# Antibody Fv substitutions against a Bacillales DUF2314 domain-containing protein

Target sequence: MYKLMNAVVQNKLHPNTFEIPTKSDIAKIKIDTYVKLCFEEVGKQSERMWVLVTFADGENFNGVLHNQPVGLRSVKHGDVVKFKHYNILSAPY

Starting Fv, heavy (HC) and light (LC) chains each numbered sequentially: VH: EVQLQQSGPELEKPGASVKISCKASGYTFTTFFMNWVKQSNGKSLEWIGNISPRTGRTSYNQKFKGRATLTVDKSSSTAYMQLKSLTSEDSAVYYCARRSGKIIQISYWGQGTTLTVSS VL: DIQMTQSPASLSASVGETVTITCRASKNVDNDLAWYQQKQGKSPQLLVYNIANLVEGVPSRFSGSGSGTQFSLKINSLQPEDFGSYYCQHDEGRRITFGGGTKLEIK

In silico complex, binder last:
């Protein structure tokens, strides 16, 4: 069972070295946009992977995983991923 | 099998416009952005921009804003790149390119279209 | 905007030698660093992604390494088919940046 890192929390813990999108950047995310999320499983190294957005309303998002995990086992290329604005590490615009 | 077939070589005068096509086959055209890349002097690679065939949304490299226009025709599975106000510096090979689908990196390239701009 | 500075711009080497090509990013690019190979008259081909992951079919004599802003592509035991041009690339989803390229010529 994977979960997604809260990037806002990580930014607060490491403000000089862990960058996140601004609120304005998040508001520009639409379908067909790639976003980067961090996937975590207990006992495994986290993996930062790209998701192609298929639904966005500024707060809630759905997308399709566009990377194949190296070590994670509860998620694979092509899986539907539901996520929140605070899960996003990198976004275009 | 994914294939990107580009239109043939172009010879143009300074100040003219050109439109290069890229016909896609072997996949669902609307699923992936189409990227365009310029190669100058057989060496420098520069990303021009991309377009979503689903929505028509574009992103451009700032260097090409105002001069390059990306469009698509969903019914023919064809992407287009138009350049205006050509100069000799636009002489280059232009590629259309698509991301892999399993990773974000570009893995599928058209064969390239050579543009020569000379007076 | 991110700038990718690649060195050397050109390189001559003999078959059997080991060569290293470097790429420096103007800011941290995380693991979003790829290498492309382009043979004369052909389109670029993806060789390495996510710093060190070889594309299927790429010989193990190729290896990528690095982190943050400094990256390398190493070719052990250079073969005749390895000559051509090599490009590092950063892809942040909405923007793609290439290095200036390295032309590898066989002596």
């Amino acid at each position: 069972m994977y979960k997604l890192m809260n990037a806002v929390v990580q930014n607060k813990l490491h403000p000089n070295t862990f960058e996140i999108p601004t609120k304005s950047d998040i508001a520009k995310i639409k379908i067909d946009t790639y976003v980067k999320l961090c996937f975590e499983e207990v006992g495994k190294q986290s993996e930062r992977m790209w998701v192609l957005v298929t639904f966005a309303d500024g707060e809630n998002f759905n997308g399709v995983l566009h990377n194949q995990p190296v070590g994670l086992r509860s998620v694979k290329h092509g899986d539907v991923v539901k996520f929140k604005h605070y899960n996003i590490l990198s976004a275009p615009y | 099998e994914v294939q990107l077939q580009q239109s043939g070589p172009e010879l143009e005068k300074p100040g003219a416009s050109v439109k290069i096509s890229c016909k896609a086959s072997g996949y669902t055209f609307t699923t992936f952005f189409m990227n365009w890349v310029k190669q100058s002097n057989g060496k420098s690679l520069e990303w021009i921009g991309n377009i979503s065939p689903r929505t028509g949304r574009t992103s451009y490299n700032q260097k090409f804003k105002g001069r390059a226009t990306l469009t698509v025709d969903k019914s023919s599975s064809t992407a287009y790149m138009q350049l205006k106000s050509l100069t000799s510096e636009d002489s280059a090979v232009y590629y259309c390119a698509r991301r892999s689908g399993k990773i974000i990196q570009i893995s599928y390239w058209g064969q390239g279209t050579t543009l020569t701009v000379s007076s | 905007d991110i700038q990718m500075t690649q060195s050397p711009a050109s390189l001559s080497a003999s078959v059997g030698e080991t060569v290293t090509i470097t790429c420096r990013a103007s800011k941290n690019v995380d693991n979003d660093l790829a290498w492309y190979q382009q043979k004369q008259g052909k389109s670029p081909q993806l060789l390495v992604y996510n710093i060190a992951n070889l594309v299927e079919g790429v010989p193990s004599r190729f290896s990528g390494s690095g982190s943050g802003t400094q990256f390398s592509l190493k070719i052990n035991s250079l073969q005749p088919e390895d000559f051509g041009s090599y490009y590092c690339q950063h892809d942040e989803g909405r923007r793609i940046t290439f290095g200036g390229g390295t032309k590898l010529e066989i002596k």

All structures and binding effects here were predicted by computation, not measured.

## The HC loops at target D32, Y34 and H66

The first step substituted S to R at HC position 52, where serine hydrogen-bonded to and packed against target D32. Predicted affinity decreased relative to the starting design, which remained the reference. No reliable pose emerged; arginine was probably too bulky for the spot, despite its complementary charge.

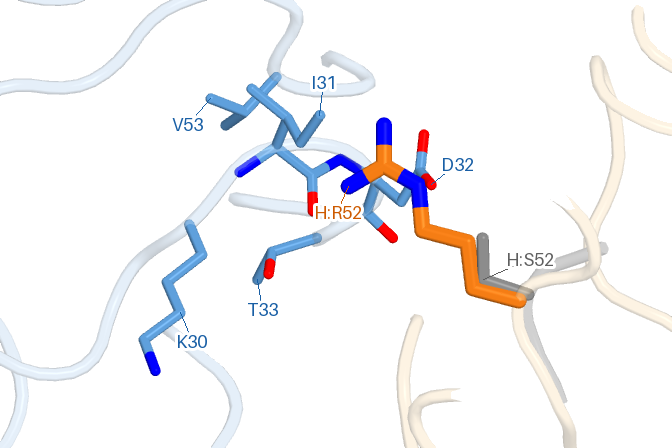
S to R at HC 52, overlaid on the earlier pose near target K30, I31, D32, T33 and V53, with the old side chain gray, the new orange and the target blue. In every panel, a dashed line is a polar contact in that particular model; the text goes by what most predictions agree on, which may be fewer bonds.

Next came K to S at HC position 102. The lysine lay against target H77, and its backbone hydrogen-bonded to H77 and Q68. The change seemed to hurt modelled binding and was dropped. The pose was uncertain, but the long side chain may have helped seat the loop.

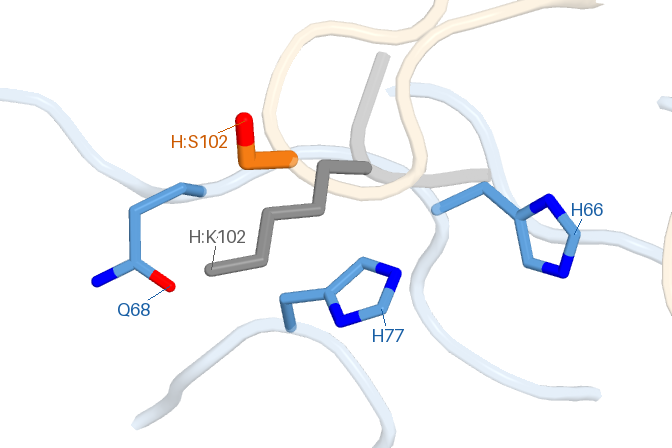
K to S at HC 102, with target H66, Q68 and H77.

T to N at HC position 55 was paired with T to V at HC position 58. HC T55 grazed target D32, while HC T58 had no lasting contact. The prediction, in short, was worse binding, and neither was kept. The complex could not be placed reliably, nor the two effects separated.

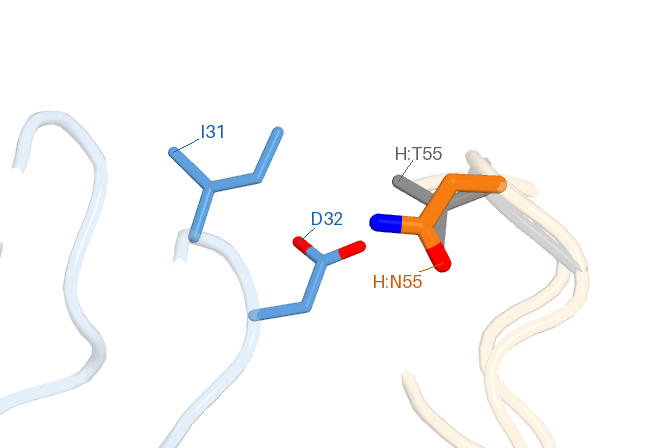
T to N at HC 55, overlaid on the earlier pose beside target I31 and D32.

The following step combined R to N at HC position 99 with E to D at LC position 92. The arginine packed against target Y34, and the glutamate brushed target W50. The computed change in binding was an increase, making this the reference. HC N99 hydrogen-bonded to Y34, while LC D92 lightly touched W50 and P92. HC R57 and LC N31 gained hydrogen bonds to the target backbone at D32 and R48, respectively. Shorter side chains may have allowed a closer fit, though neither substitution could be credited alone.

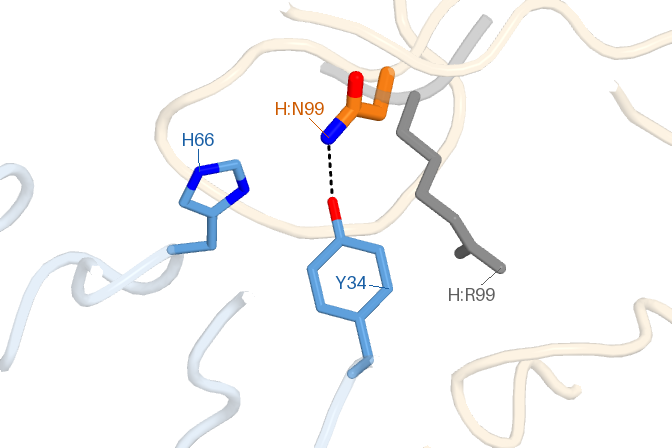
R to N at HC 99, with target Y34 and H66.

I to M at HC position 104 replaced a residue resting on target Y34 and W50. According to the model, binding was essentially unaffected, so isoleucine stayed. Methionine kept that packing and added a backbone hydrogen bond with target H66. Either hydrophobic side chain apparently suited the aromatic patch here.

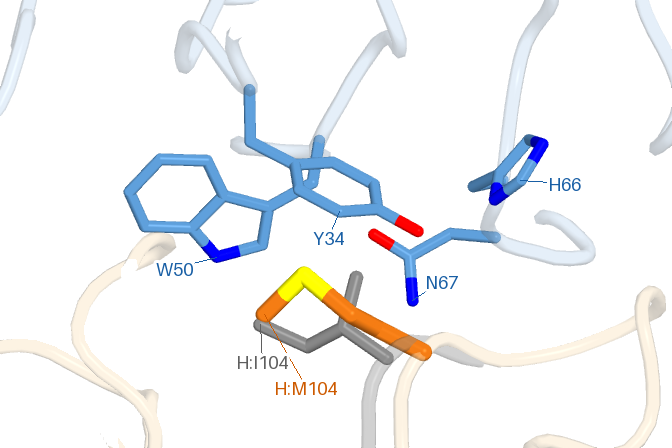
I to M at HC 104, with target Y34, W50, H66 and N67.

T to N at HC position 55 then returned alone, the threonine now hydrogen-bonding to target D32. It was expected to weaken binding greatly and was discarded. No dependable pose was found. Asparagine's longer amide may have fitted poorly where a compact hydroxyl had sat.

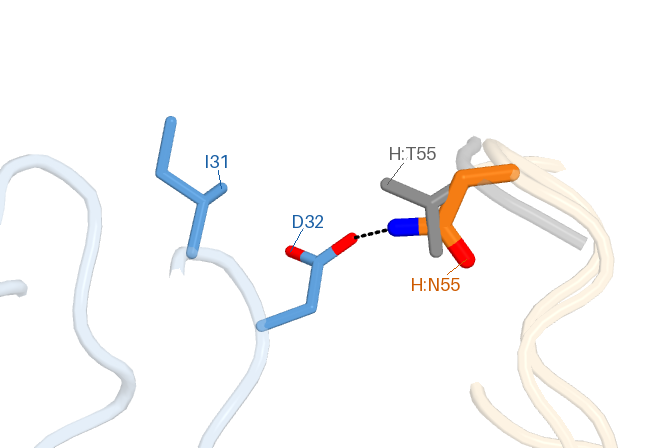
T to N at HC 55, with target I31 and D32.

Another step made I to Y at HC position 103, where isoleucine only skimmed target H66 and N67. The variant's predicted affinity increased, and it became the reference. Tyrosine touched those residues just as lightly. HC R57 gained a hydrogen bond to the target I31 backbone, while HC T55 and HC G101 lost theirs to D32 and H77, respectively. These contacts did not clearly explain the gain.

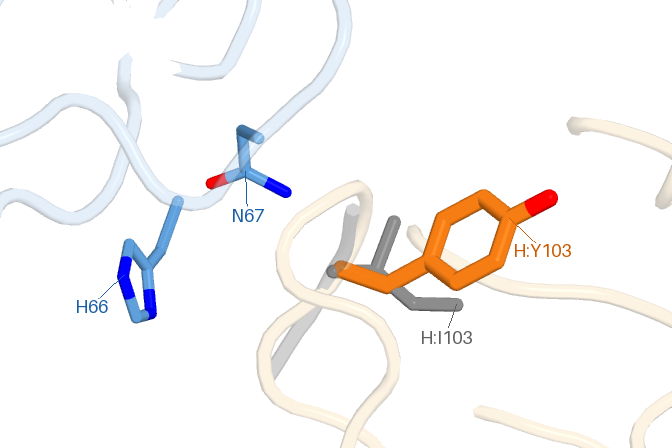
I to Y at HC 103, with target H66 and N67.

## The flanking loops at target I31, K36 and W50

R to N at HC position 57 came with N to Q at LC position 31. The arginine hydrogen-bonded to target T33 and the backbone of I31 and D32; the asparagine did so to target K36 and the backbone of R48. The pair seemed to hurt predicted binding and was not retained. HC N57 bonded only to D32, and LC Q31 made no stable contact. Side-chain length may have mattered at either site, and small gains elsewhere apparently did not compensate.

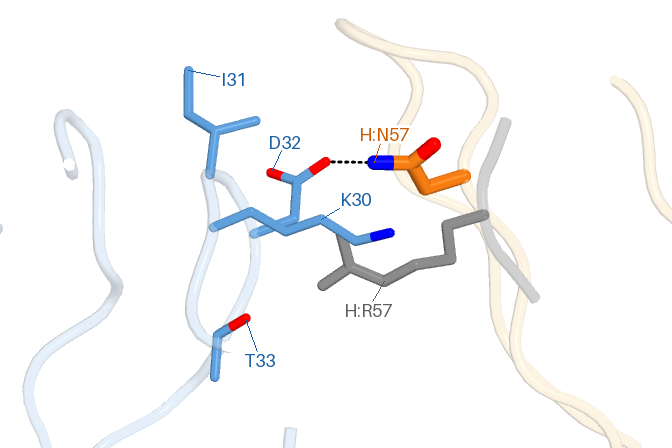
R to N at HC 57, with target K30, I31, D32 and T33.

D to S at LC position 91 removed an acid at the fringe of target W50. The short version was likely better binding in the model, and this became the reference. Serine had no persistent target contact, but HC N99 gained a hydrogen bond to target H66 and LC D92 packed against target P92. The benefit was probably indirect, perhaps from removing a charge that had no partner on the target.

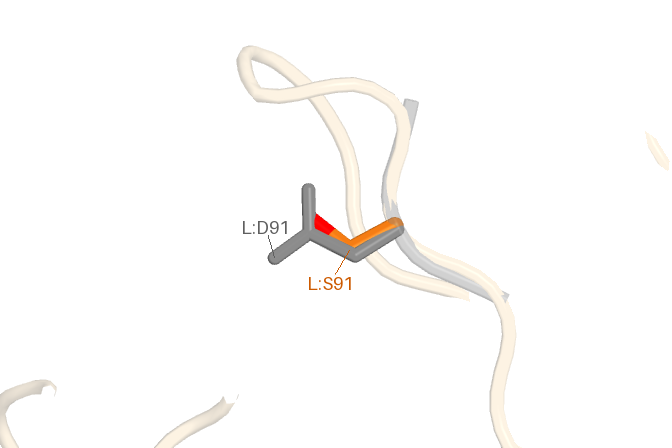
D to S at LC 91, with no target residue near enough to draw.

## The CDR3 loops and their neighbours, from target D32 to Y93

Y to I at HC position 103 was combined with I to M at HC position 104. Both reference residues made backbone hydrogen bonds with target H66, and HC I104 also covered Y34 and W50. The computed change in binding was a large decrease, and the pair was dropped. Methionine kept the aromatic packing, but both backbone bonds vanished. HC N99 lost its bonds to Y34 and H66, and HC F32 its packing on H66, suggesting that the loop had shifted.

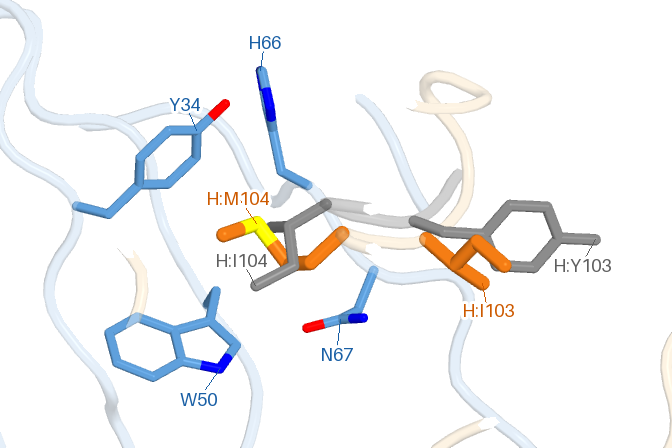
Y to I at HC 103 and I to M at HC 104, with target Y34, W50, H66 and N67.

T to S at HC position 55 trimmed a residue that now just brushed target I31 and D32. The model left binding about the same, and threonine was retained. Serine hydrogen-bonded to D32, while HC N99 and HC I104 lost their hydrogen bonds to the target. Unlike asparagine, either small hydroxyl side chain appeared acceptable.

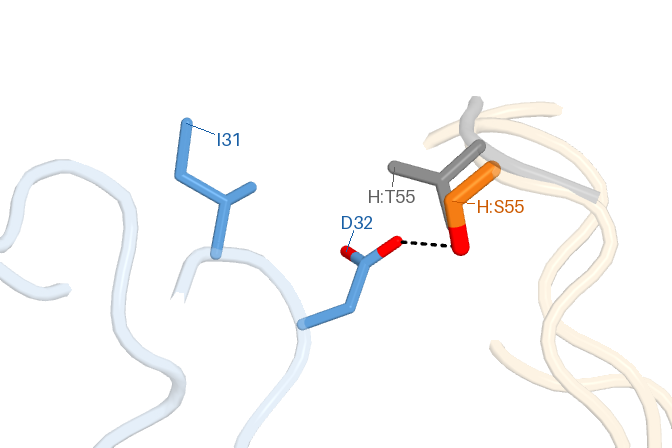
T to S at HC 55, with target I31 and D32.

N to G at HC position 99 accompanied D to Y at LC position 32. The asparagine hydrogen-bonded to target Y34 and H66; the aspartate formed a salt bridge with target K36 and hydrogen-bonded to W50. The pair was expected to weaken binding sharply and was set aside. No trustworthy pose resulted. Glycine has no side chain and tyrosine is bulky and uncharged, so either could have been responsible.

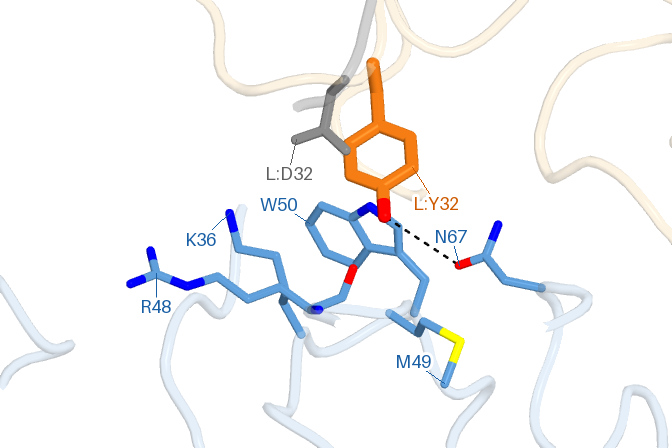
D to Y at LC 32, with target K36, R48, M49, W50 and N67.

D to H at LC position 92 was tried with R to P at LC position 94. Both originals packed against target P92, and the arginine also lay along Y93 and hydrogen-bonded to its backbone. Predicted affinity fell far below the reference, which stood. Histidine only grazed target S90, while proline kept P92 but lost Y93. HC N99 and HC I104 also lost their bonds to H66. Proline's short reach and lack of a hydrogen-bond donor plausibly contributed, though it was not tested alone.

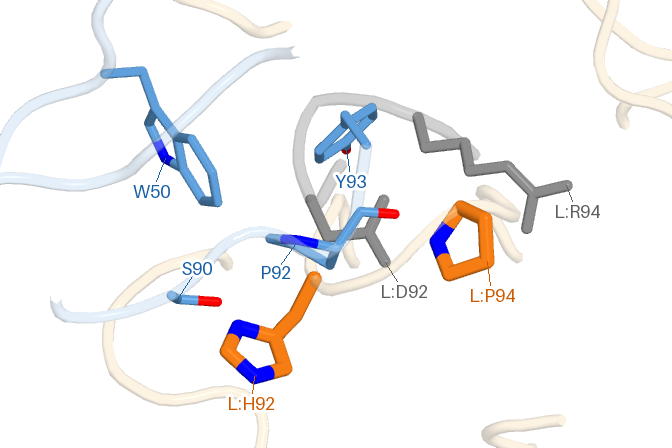
D to H at LC 92 and R to P at LC 94, with target W50, S90, P92 and Y93.

Y to I at HC position 103 was then made alone, at the residue whose backbone bonded to target H66. It seemed to hurt computed binding, so tyrosine stayed. That bond disappeared, as did the H66 contacts of HC F32 and HC N99. Tyrosine may have held the loop against H66. The decline was milder than with HC M104 alongside, hinting that methionine's tolerance depended on context.

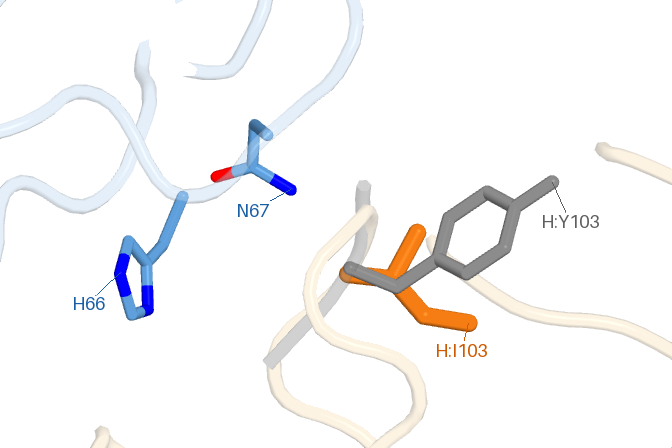
Y to I at HC 103, with target H66 and N67.

N to S at LC position 53 was joined by D to F at LC position 92. The old residues packed against target V70 and P92, respectively. In brief, the prediction was little change, and the reference was kept. Phenylalanine covered W50 and P92, but serine made only slight contact with V70, and LC R94 lost its packing on P92 and Y93. Gains and losses may have cancelled.

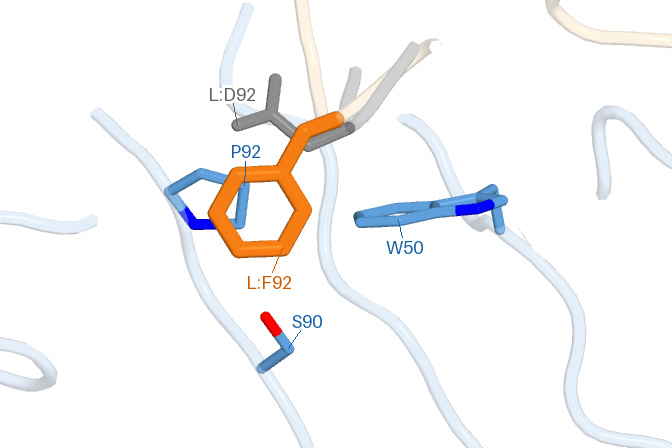
D to F at LC 92, with target W50, S90 and P92.

## The whole interface

The best design carried R to N at HC 99, I to Y at HC 103, D to S at LC 91 and E to D at LC 92. It was predicted to bind far better than the start, with a confidently modelled interface.

Its sequence: VH: EVQLQQSGPELEKPGASVKISCKASGYTFTTFFMNWVKQSNGKSLEWIGNISPRTGRTSYNQKFKGRATLTVDKSSSTAYMQLKSLTSEDSAVYYCARNSGKYIQISYWGQGTTLTVSS VL: DIQMTQSPASLSASVGETVTITCRASKNVDNDLAWYQQKQGKSPQLLVYNIANLVEGVPSRFSGSGSGTQFSLKINSLQPEDFGSYYCQHSDGRRITFGGGTKLEIK

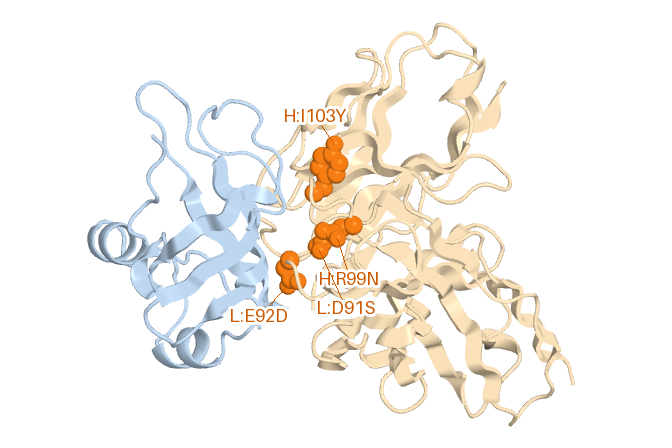
The final complex, with the target pale blue, the binder pale orange and side chains differing from the start as orange spheres.

The predictions favored surrounding target D32 with a small serine at HC 52, a small hydroxyl residue at HC 55 and arginines at HC 54 and 57, the former supplying a salt bridge. Around target Y34, W50, H66 and H77, they favored a short amide at HC 99, lysine at HC 102, tyrosine at HC 103 and hydrophobic isoleucine at HC 104.

Target K36 and R48 were met by the acids LC D30 and D32 and the amide of LC N31, and target P92 and Y93 by LC R94, although none of these was varied alone. Neutral serine was preferred at LC 91, while LC 92 appeared more permissive.

The predictions argued against arginine at HC 52, asparagine at HC 55, serine at HC 102 and isoleucine at HC 103. Paired substitutions also counselled caution over glycine at HC 99, tyrosine at LC 32 and proline at LC 94.